Target: glycine cleavage system H protein, bacterial. Sequence: MSNPSNLRYAPTHEWAKQDGDVVTIGVTAFAIEQLTEPTYLELPTVGAELKAGDKFGIIESYKSTSDLYSPVAGTVIERNEPLVDDGPTKRKGDPKPVNDDAFGAGWMVKIKLAPGATLEHLLTAAQYDQQLASEGH
Starting nanobody, numbered sequentially from its first residue: QVQLQESGGGLVQAGGSLRLSCAASGNIGPIPYVGWYRQAPGKEREFVAAITNDGITNYADSVKGRFTISRDNAKNTVYLQMNSLKPEDTAVYYCASLFTGYWGQGTQVTVSS

Backbone model:
Amino acid sequence: MSNPSNLRYAPTHEWAKQDGDVVTIGVTAFAIEQLTEPTYLELPTVGAELKAGDKFGIIESYKSTSDLYSPVAGTVIERNEPLVDDGPTKRKGDPKPVNDDAFGAGWMVKIKLAPGATLEHLLTAAQYDQQLASEGH
Amino acid sequence: QVQLQESGGGLVQAGGSLRLSCAASGNIGPIPYVGWYRQAPGKEREFVAAITNDGITNYADSVKGRFTISRDNAKNTVYLQMNSLKPEDTAVYYCASLFTGYWGQGTQVTVSS
């Protein structure tokens, strides 16, 4: 399965799934292919306010570290808690779902869209695929 | 660091045209996704248009058919051709490198009736 047609994409390899005024965010399978298997994920706290293009987190592998950028403006209302460390309980996060199911179980945060925010600036799957091809992938 | 510099703003009568330019400089290669946002007094900044390094374009519905974005990668410059201007297009127009945090200082466009 390539990049799902019902999602919108940032050129920085984040995907956005819109369900009304709630947008679910993750990274593409291509992003994970380039990073290799992630070993660590840092995400914002629930309640954080983001603008489109804000850095919202960090994803790391043994090979490299990458910043995560929000494709949309809004407020974080949910995070995929099993993926990230929980400081109070000292449970280590497990980002394996990001590797295994980037477009599904690997989702990272849900954003309540800011008033007036749209996804007009994001790429369709076809546009994202064309960007990847033009970059030699 | 990267700097984005807008030019081409000004005063124009309704129905007229302007062409904005956004020149990029600094220690980076071609900017992969460059766009224009605008902000009228008392309003939120809104998306206008964007173009990828490969020439794929996106437009806000409010400007489709009137505005055309293009780029010259050799000059690291993006252009916004604005035709059939309306008073509602009056705003400060910002060039931005989307998803990298780089913004220009803005250029004023004023459309008189």

Every structure and binding effect described here is a computed estimate, and only experiment could confirm it.

## Mutant 1: residue 98

Categorise p.Leu98Ile, a substitution in CDR3 of the starting nanobody: affinity-enhancing, affinity-reducing, or affinity-neutral.

Predicted affinity-enhancing, by a plain margin. Leu98 makes no steady contact with the target. Ile98 lightly touches the target's Ala52, Gly53 and His121. The two side chains are equally large and equally greasy, so the likeliest reason is shape: isoleucine branches closer to the backbone and may sit better against this surface. Ile98 is carried forward, and this mutant becomes the incumbent.

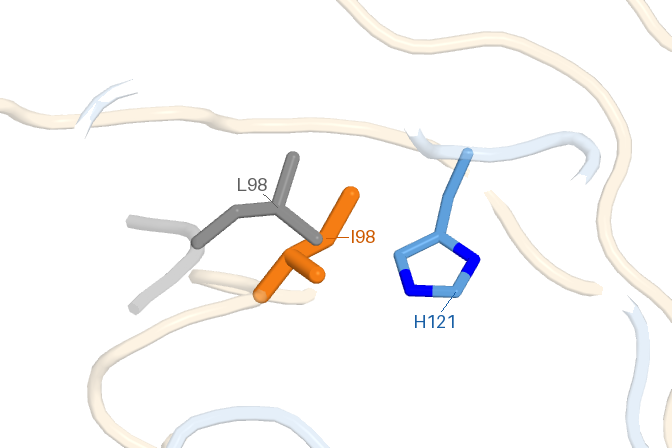
Close-up of p.Leu98Ile with the target's His121; the old side chain is gray, the new one orange and target residues blue. Each close-up shows one of several predicted models, with close polar atoms joined by dashes; only those that persist from model to model count as bonds in the text.

## Mutant 2: residue 100

I would be grateful to learn whether the p.Thr100Asp variant, also changed in CDR3, is expected to keep, gain or lose binding to the target.

It is expected to keep it, at about the incumbent's level. Neither Thr100 nor Asp100 has a steady contact with the target. The new negative charge probably has no close partner, good or bad, to act on. The incumbent stays, with Thr100.

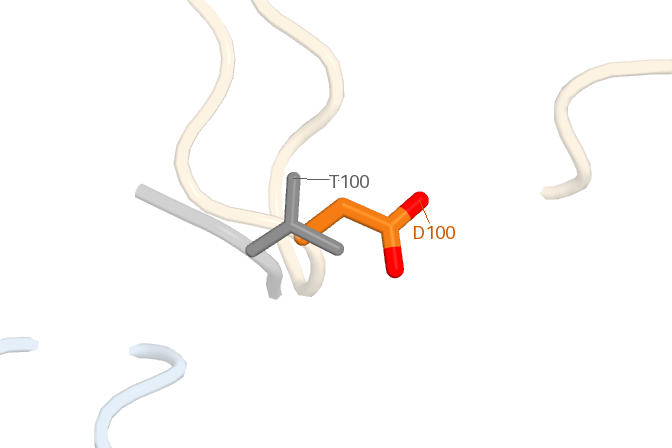
Close-up of p.Thr100Asp; no target residue is close enough to be drawn.

## Mutant 3: residues 54 and 56

How would you describe the impact of p.Asp54Gly together with p.Ile56Val, both in CDR2, on binding?

Positive, most likely, and large. In the incumbent, Asp54 hydrogen-bonds to the target's Ser134 and packs against it, but its negative charge lies close to that of Glu135. Gly54 gives up the hydrogen bond and only brushes Gln131 and Ser134. Val56 keeps Ile56's packing on Gln127, Gln130 and Gln131.

Nearby, the binder's Thr52 and Asn53 both gain hydrogen bonds to Gln131, while Asn58 loses one to Gln127. Relief from the repulsion at Glu135 is a plausible reason, though the two substitutions were never separated. Both are carried forward in a new incumbent.

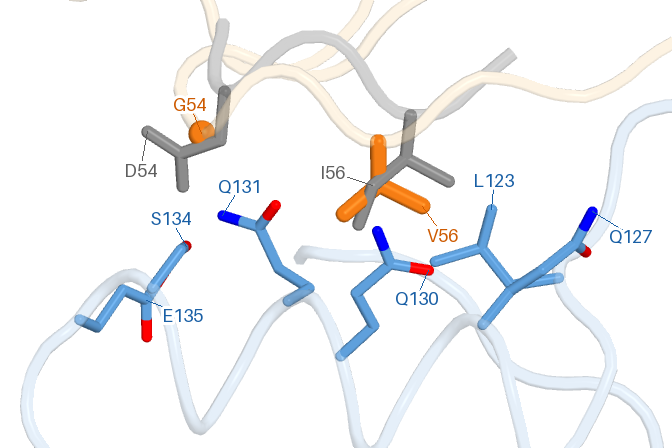
Close-up of p.Ile56Val and p.Asp54Gly with target residues Leu123, Gln127, Gln130, Gln131, Ser134 and Glu135.

## Mutant 4: residues 53 and 58

Categorise p.Asn53Gly with p.Asn58Ile, again in CDR2: affinity-enhancing, affinity-reducing, or affinity-neutral.

Predicted affinity-reducing, and severely so. Asn53 hydrogen-bonds to the target's Gln131; Gly53 has no side chain to do this and makes no steady contact. The side chain of Asn58 hydrogen-bonds to the backbone of Glu120, His121 and Leu122. Ile58 packs on Leu123 instead, but a hydrocarbon cannot replace those polar links.

Elsewhere, Tyr33 loses its packing on Leu123 and Phe99 its packing on Leu122. The pair cannot show which asparagine matters more. Both remain in the incumbent.

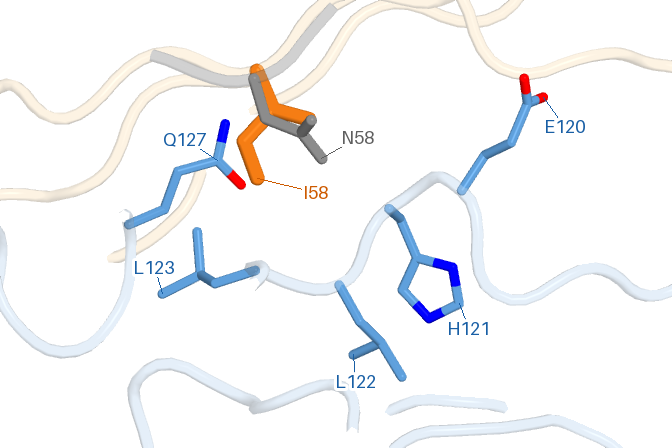
Close-up of p.Asn58Ile with target residues Glu120, His121, Leu122, Leu123 and Gln127.

## Mutant 5: residues 31 and 32

I would be grateful to learn whether the variant carrying p.Ile31Leu and p.Pro32Ile, both in CDR1, is expected to keep, gain or lose binding to the target.

It is likely to gain binding, by a plain margin. Residue 31 has no steady contact with the target as either isoleucine or leucine. At residue 32, proline only grazes the target's Pro11, whereas isoleucine packs firmly against it. Greasy surface meeting greasy surface is a reasonable explanation, and it points to Ile32, but neither change was tried alone. Leu31 and Ile32 both enter the new incumbent.

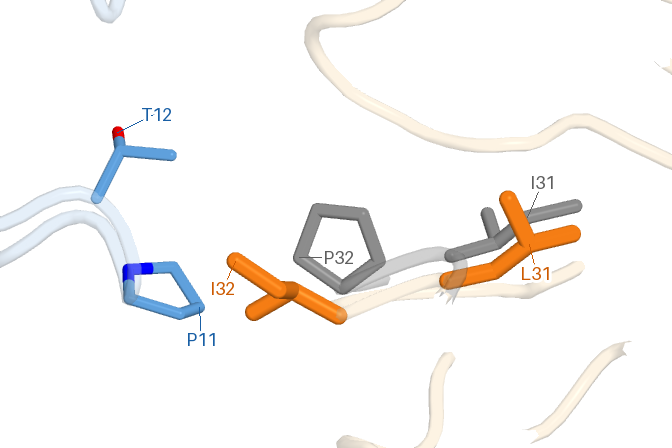
Close-up of p.Pro32Ile and p.Ile31Leu with target residues Pro11 and Thr12.

## Mutant 6: residues 29 and 30

How would you describe the impact of p.Gly29Lys with p.Pro30Ser, at the start of CDR1, on binding?

Negligible, most likely. None of the four side chains involved, old or new, reaches the target steadily. Even lysine's positive charge seems to find nothing to attract or repel it. The incumbent keeps Gly29 and Pro30.

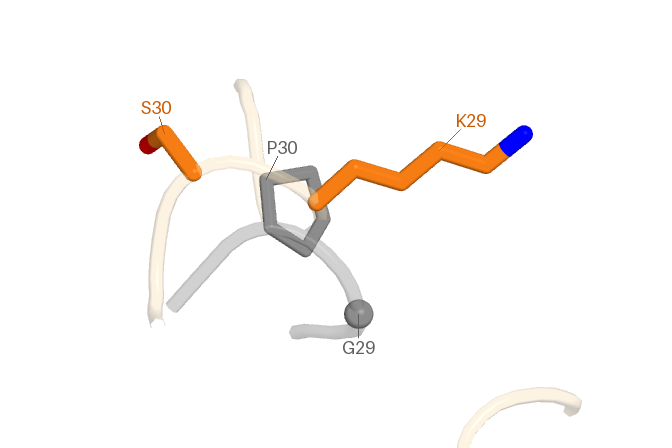
Close-up of p.Gly29Lys and p.Pro30Ser; no target residue is close enough to be drawn.

## Mutant 7: residues 29 and 100

Categorise p.Gly29Lys with p.Thr100Ala, one in CDR1 and one in CDR3: affinity-enhancing, affinity-reducing, or affinity-neutral.

Predicted affinity-neutral. Both positions lack steady target contacts before and after, so changing size or polarity there probably has little direct effect. The incumbent is unchanged.

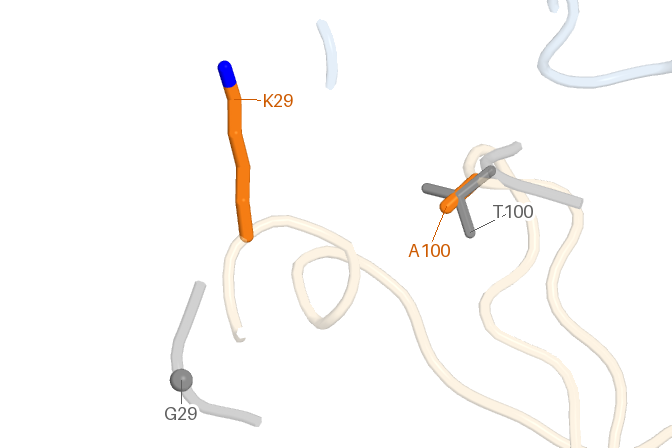
Close-up of p.Gly29Lys and p.Thr100Ala, the old binder laid onto the new pose; no target residue is close enough to be drawn.

## Mutant 8: residues 33 and 54

I would be grateful to learn whether the variant with p.Tyr33Arg in CDR1 and p.Gly54Val in CDR2 is expected to keep, gain or lose binding to the target.

It is likely to lose binding, and heavily. Tyr33 packs on the target's Pro11 and Leu123, and its side chain hydrogen-bonds to the backbone of His121. Gly54 only brushes Gln131 and Ser134. For the mutant, the model cannot place the complex with confidence, so no replacement contacts can be read. Charged, non-aromatic arginine is probably a poor stand-in for tyrosine here, but valine's share in the loss is unknown. Tyr33 and Gly54 stay.

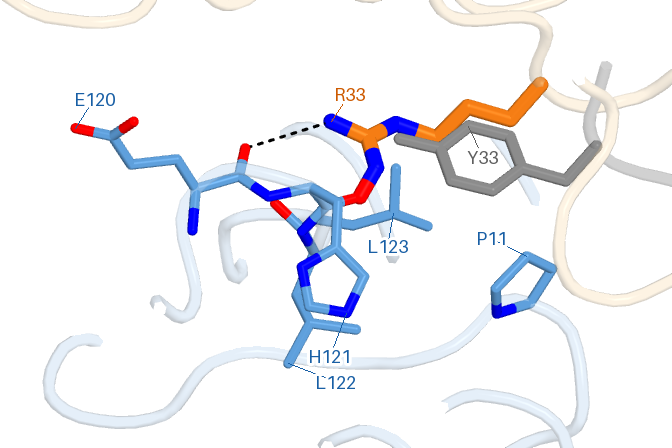
Close-up of p.Tyr33Arg with target residues Pro11, Glu120, His121, Leu122 and Leu123.

## Mutant 9: residue 100

How would you describe the impact of p.Thr100Ala, now alone, on binding?

Negligible, most likely. Threonine and alanine both stay out of steady contact with the target, so losing the hydroxyl group appears to cost nothing. The incumbent retains Thr100.

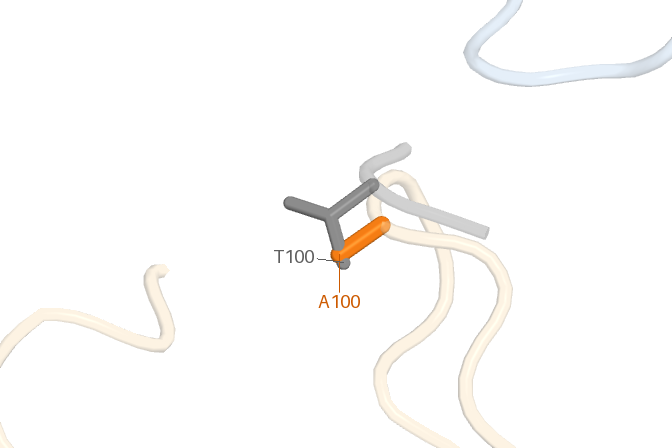
Close-up of p.Thr100Ala; no target residue is close enough to be drawn.

## Mutant 10: residue 30

Categorise p.Pro30Ser, alone in CDR1: affinity-enhancing, affinity-reducing, or affinity-neutral.

Predicted affinity-neutral. Neither proline nor serine makes a steady contact, which fits the absence of any clear effect. Pro30 remains in the incumbent.

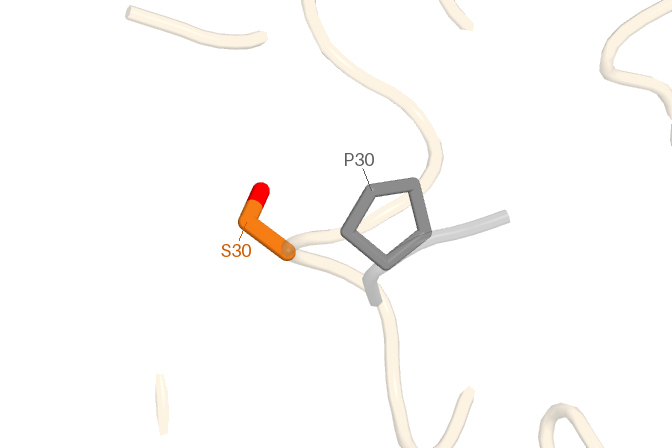
Close-up of p.Pro30Ser; no target residue is close enough to be drawn.

## Mutant 11: residues 30 and 100

I would be grateful to learn whether the variant combining p.Pro30Ser and p.Thr100Ala is expected to keep, gain or lose binding to the target.

It is likely to gain binding, by a plain margin, although each substitution alone is predicted to be neutral. Ser30 and Ala100 still do not touch the target steadily. Around them, Ile98 now packs on His121 and Phe99 on Thr12, but Phe99 gives up His121 and Leu122. That exchange does not clearly explain the gain, which deserves some caution. Both substitutions are carried forward, making a new incumbent.

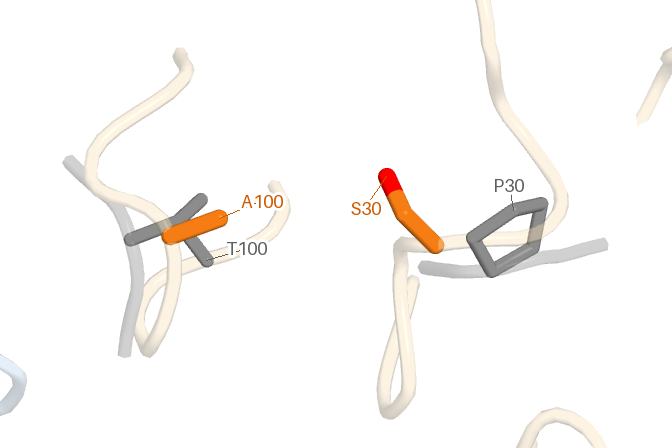
Close-up of p.Pro30Ser and p.Thr100Ala; no target residue is close enough to be drawn.

## Mutant 12: residues 54 and 58

How would you describe the impact of p.Gly54Leu with p.Asn58Arg, both in CDR2, on binding?

Negative, most likely, and large. Leu54 packs on the target's Gln131, Ser134 and Glu135, where Gly54 had only brushed the first two. Arg58 still hydrogen-bonds to the backbone of Glu120 and Leu122, though no longer to that of His121, and it adds a bond to Gln127. It also brings a positive charge close to the target's Arg8, and that repulsion may contribute to the loss.

Ile98 loses His121, and Phe99 loses Pro71. Extra contacts at the two changed positions evidently do not rescue the prediction. Gly54 and Asn58 stay.

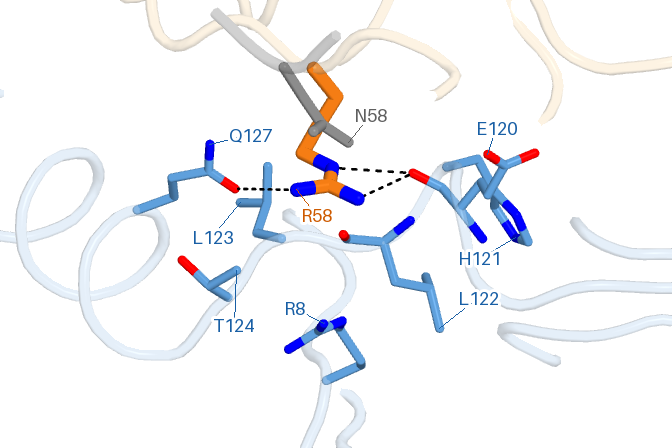
Close-up of p.Asn58Arg with target residues Arg8, Glu120, His121, Leu122, Leu123, Thr124 and Gln127.

## Mutant 13: residues 52 and 58

Categorise p.Thr52Ala with p.Asn58Lys, in CDR2: affinity-enhancing, affinity-reducing, or affinity-neutral.

Predicted affinity-reducing, by a large margin. Thr52 hydrogen-bonds to Gln131 and packs on it; alanine, lacking the hydroxyl, touches it only faintly. Lys58 bonds to Gln127 and to the backbone of Leu122, but loses Asn58's links to the backbone of Glu120 and His121. Thr57's backbone hydrogen bond to Gln127 and Ile98's packing on His121 vanish too. Fewer polar links is a fair reading, with the blame unassigned between the two. The incumbent is unchanged.

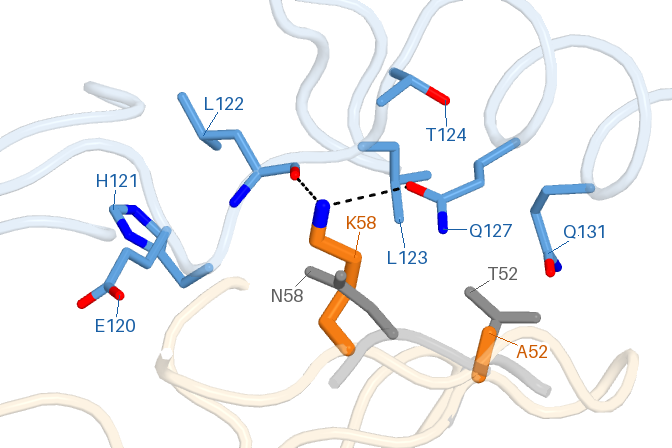
Close-up of p.Asn58Lys and p.Thr52Ala with target residues Glu120, His121, Leu122, Leu123, Thr124, Gln127 and Gln131.

## Mutant 14: residues 54 and 98

I would be grateful to learn whether the variant with p.Gly54Val in CDR2 and p.Ile98Pro in CDR3 is expected to keep, gain or lose binding to the target.

It is likely to lose binding, and heavily. Val54 packs on Gln131 and Ser134, more than Gly54 manages. Pro98, however, drops Ile98's packing on His121 and merely grazes Ala52 and Gly53. Tyr33 also loses Leu123, Phe99 loses Thr12, and Asn58 loses its bond to the backbone of His121. Proline's rigid ring may disturb the loop, but the pair leaves that unproven. Gly54 and Ile98 stay.

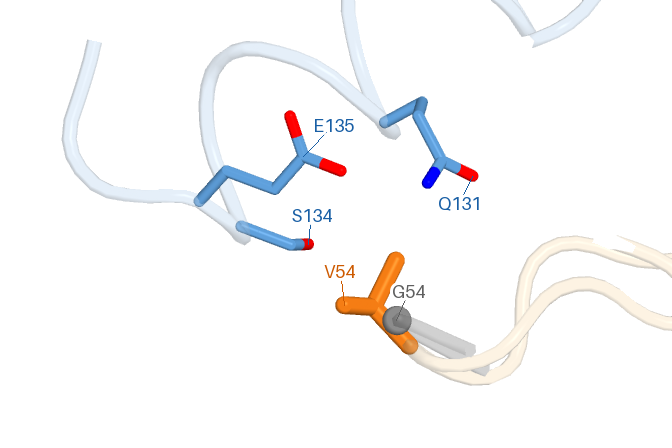
Close-up of p.Gly54Val with target residues Gln131, Ser134 and Glu135.

## Mutant 15: residues 33 and 52

How would you describe the impact of p.Tyr33Arg with p.Thr52Ser, in CDR1 and CDR2, on binding?

Negative, most likely, and large. Arg33 keeps packing on Leu123 but loses Pro11 and the bond to the backbone of His121. Ser52 keeps a hydroxyl, yet it loses Gln131 altogether and just grazes Leu123. Asn53 and Val56 also let go of Gln131, and Asn58 exchanges its bond to the backbone of Glu120 for one to Gln127.

Ile98 gains packing on Ala52 and Phe99 on His121, without offsetting the predicted loss. Arginine's lack of an aromatic ring is a likely factor. Tyr33 and Thr52 remain.

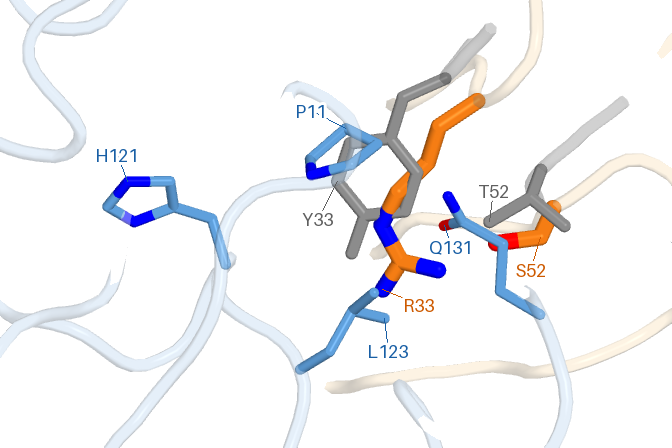
Close-up of p.Tyr33Arg and p.Thr52Ser with target residues Pro11, His121, Leu123 and Gln131.

## Mutant 16: residues 33 and 53

Categorise p.Tyr33Val with p.Asn53His, in CDR1 and CDR2: affinity-enhancing, affinity-reducing, or affinity-neutral.

Predicted affinity-reducing, again by a large margin. The incumbent's Tyr33 contacts and Asn53's hydrogen bond to Gln131 are both at stake, and the mutant yields no reliable placement on the target. Valine is smaller than tyrosine and has no hydroxyl, which probably hurts; histidine's effect cannot be separated. Neither substitution is kept.

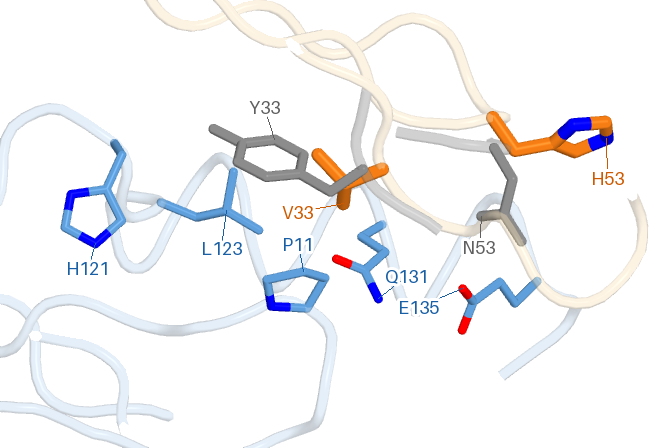
Close-up of p.Tyr33Val and p.Asn53His with target residues Pro11, His121, Leu123, Gln131 and Glu135.

## Mutant 17: residues 33 and 98

I would be grateful to learn whether the variant with p.Tyr33Leu in CDR1 and p.Ile98Asn in CDR3 is expected to keep, gain or lose binding to the target.

It is likely to lose binding, and heavily. Leu33 is greasy but only skims Pro11 and His121, with no hydroxyl to bond to the backbone there. Polar Asn98 abandons His121 for a faint touch on Ala52 and Gly53. Ile32 gains Thr12, and Thr52 gains Pro11 and Leu123, but Asn58 and Asp61 both lose hydrogen bonds to Glu120. The incumbent keeps Tyr33 and Ile98.

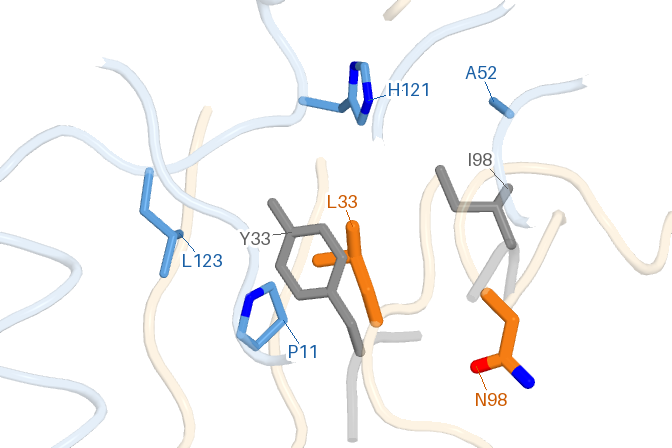
Close-up of p.Tyr33Leu and p.Ile98Asn with target residues Pro11, Ala52, His121 and Leu123.

## Mutant 18: residues 53 and 54

How would you describe the impact of p.Asn53Gln with p.Gly54Arg, in CDR2, on binding?

Negative, most likely, by a plain margin. Gln53 has the same amide group as asparagine on a longer chain, yet loses the bond to Gln131. Arg54 packs on Gln131, Ser134 and Glu135, whose negative charge should suit it, but this does not compensate. Phe99 regains His121 and Leu122 while losing Thr12, and Ile32 loses Pro11. The missing Asn53 bond may matter, though the pair does not isolate it. Neither substitution is adopted.

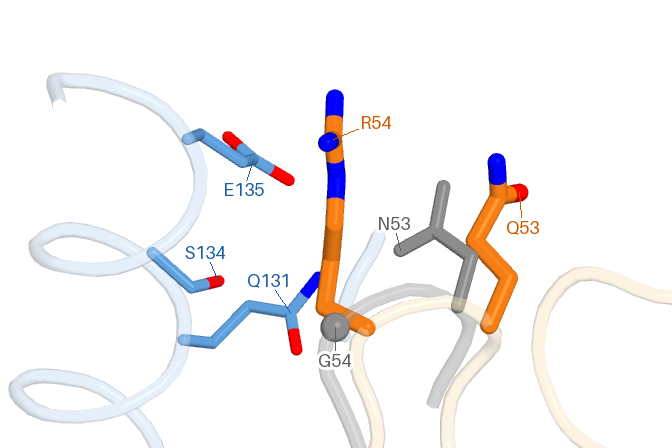
Close-up of p.Gly54Arg and p.Asn53Gln with target residues Gln131, Ser134 and Glu135.

## The best design and its lessons

The best-ranked design is mutant 11, predicted to bind far better than the start. It carries Leu31, Ile32, Ser30, Gly54, Val56, Ile98 and Ala100: QVQLQESGGGLVQAGGSLRLSCAASGNIGSLIYVGWYRQAPGKEREFVAAITNGGVTNYADSVKGRFTISRDNAKNTVYLQMNSLKPEDTAVYYCASIFAGYWGQGTQVTVSS

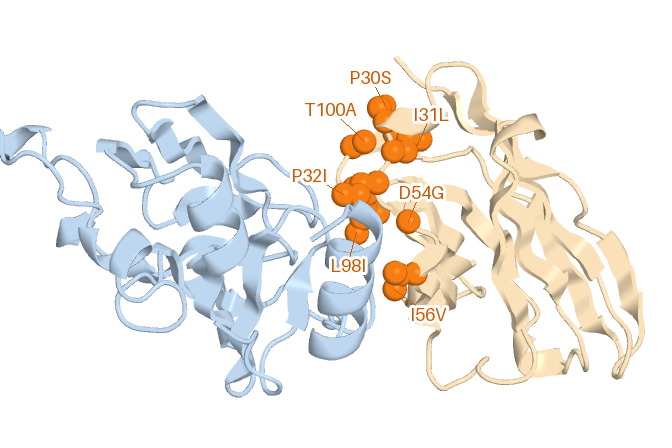
The whole final complex, target pale blue and binder pale orange, with the side chains that differ from the start as orange spheres.

The predictions favor a binder that pairs greasy contacts with well-placed polar ones. Tyr33 looks central: it joins an aromatic ring to a hydroxyl against Pro11, Leu123 and the His121 backbone, and arginine, valine and leucine all fare far worse there, always alongside a second change. Phe99 and Phe47 also supply aromatic packing, but were never varied. Ile32 suits Pro11, and isoleucine is the best residue tried at 98.

In CDR2, the predictions favor small polar side chains: Thr52 and Asn53 facing Gln131, and Asn58 reaching the backbone of Glu120 to Leu122. Every replacement tried at these positions scores worse, though never in isolation. Val56 keeps the packing on the target's glutamines.

At residue 54, glycine is favored. Avoid an acid near Glu135, and be wary of bulk, since valine, leucine and arginine all appear in losing pairs despite added packing. Avoid placing a positive charge at 58, near Arg8. Residues 29, 30 and 100 make no steady contact and tolerate change, so they are better suited to fine adjustment than to building the interface.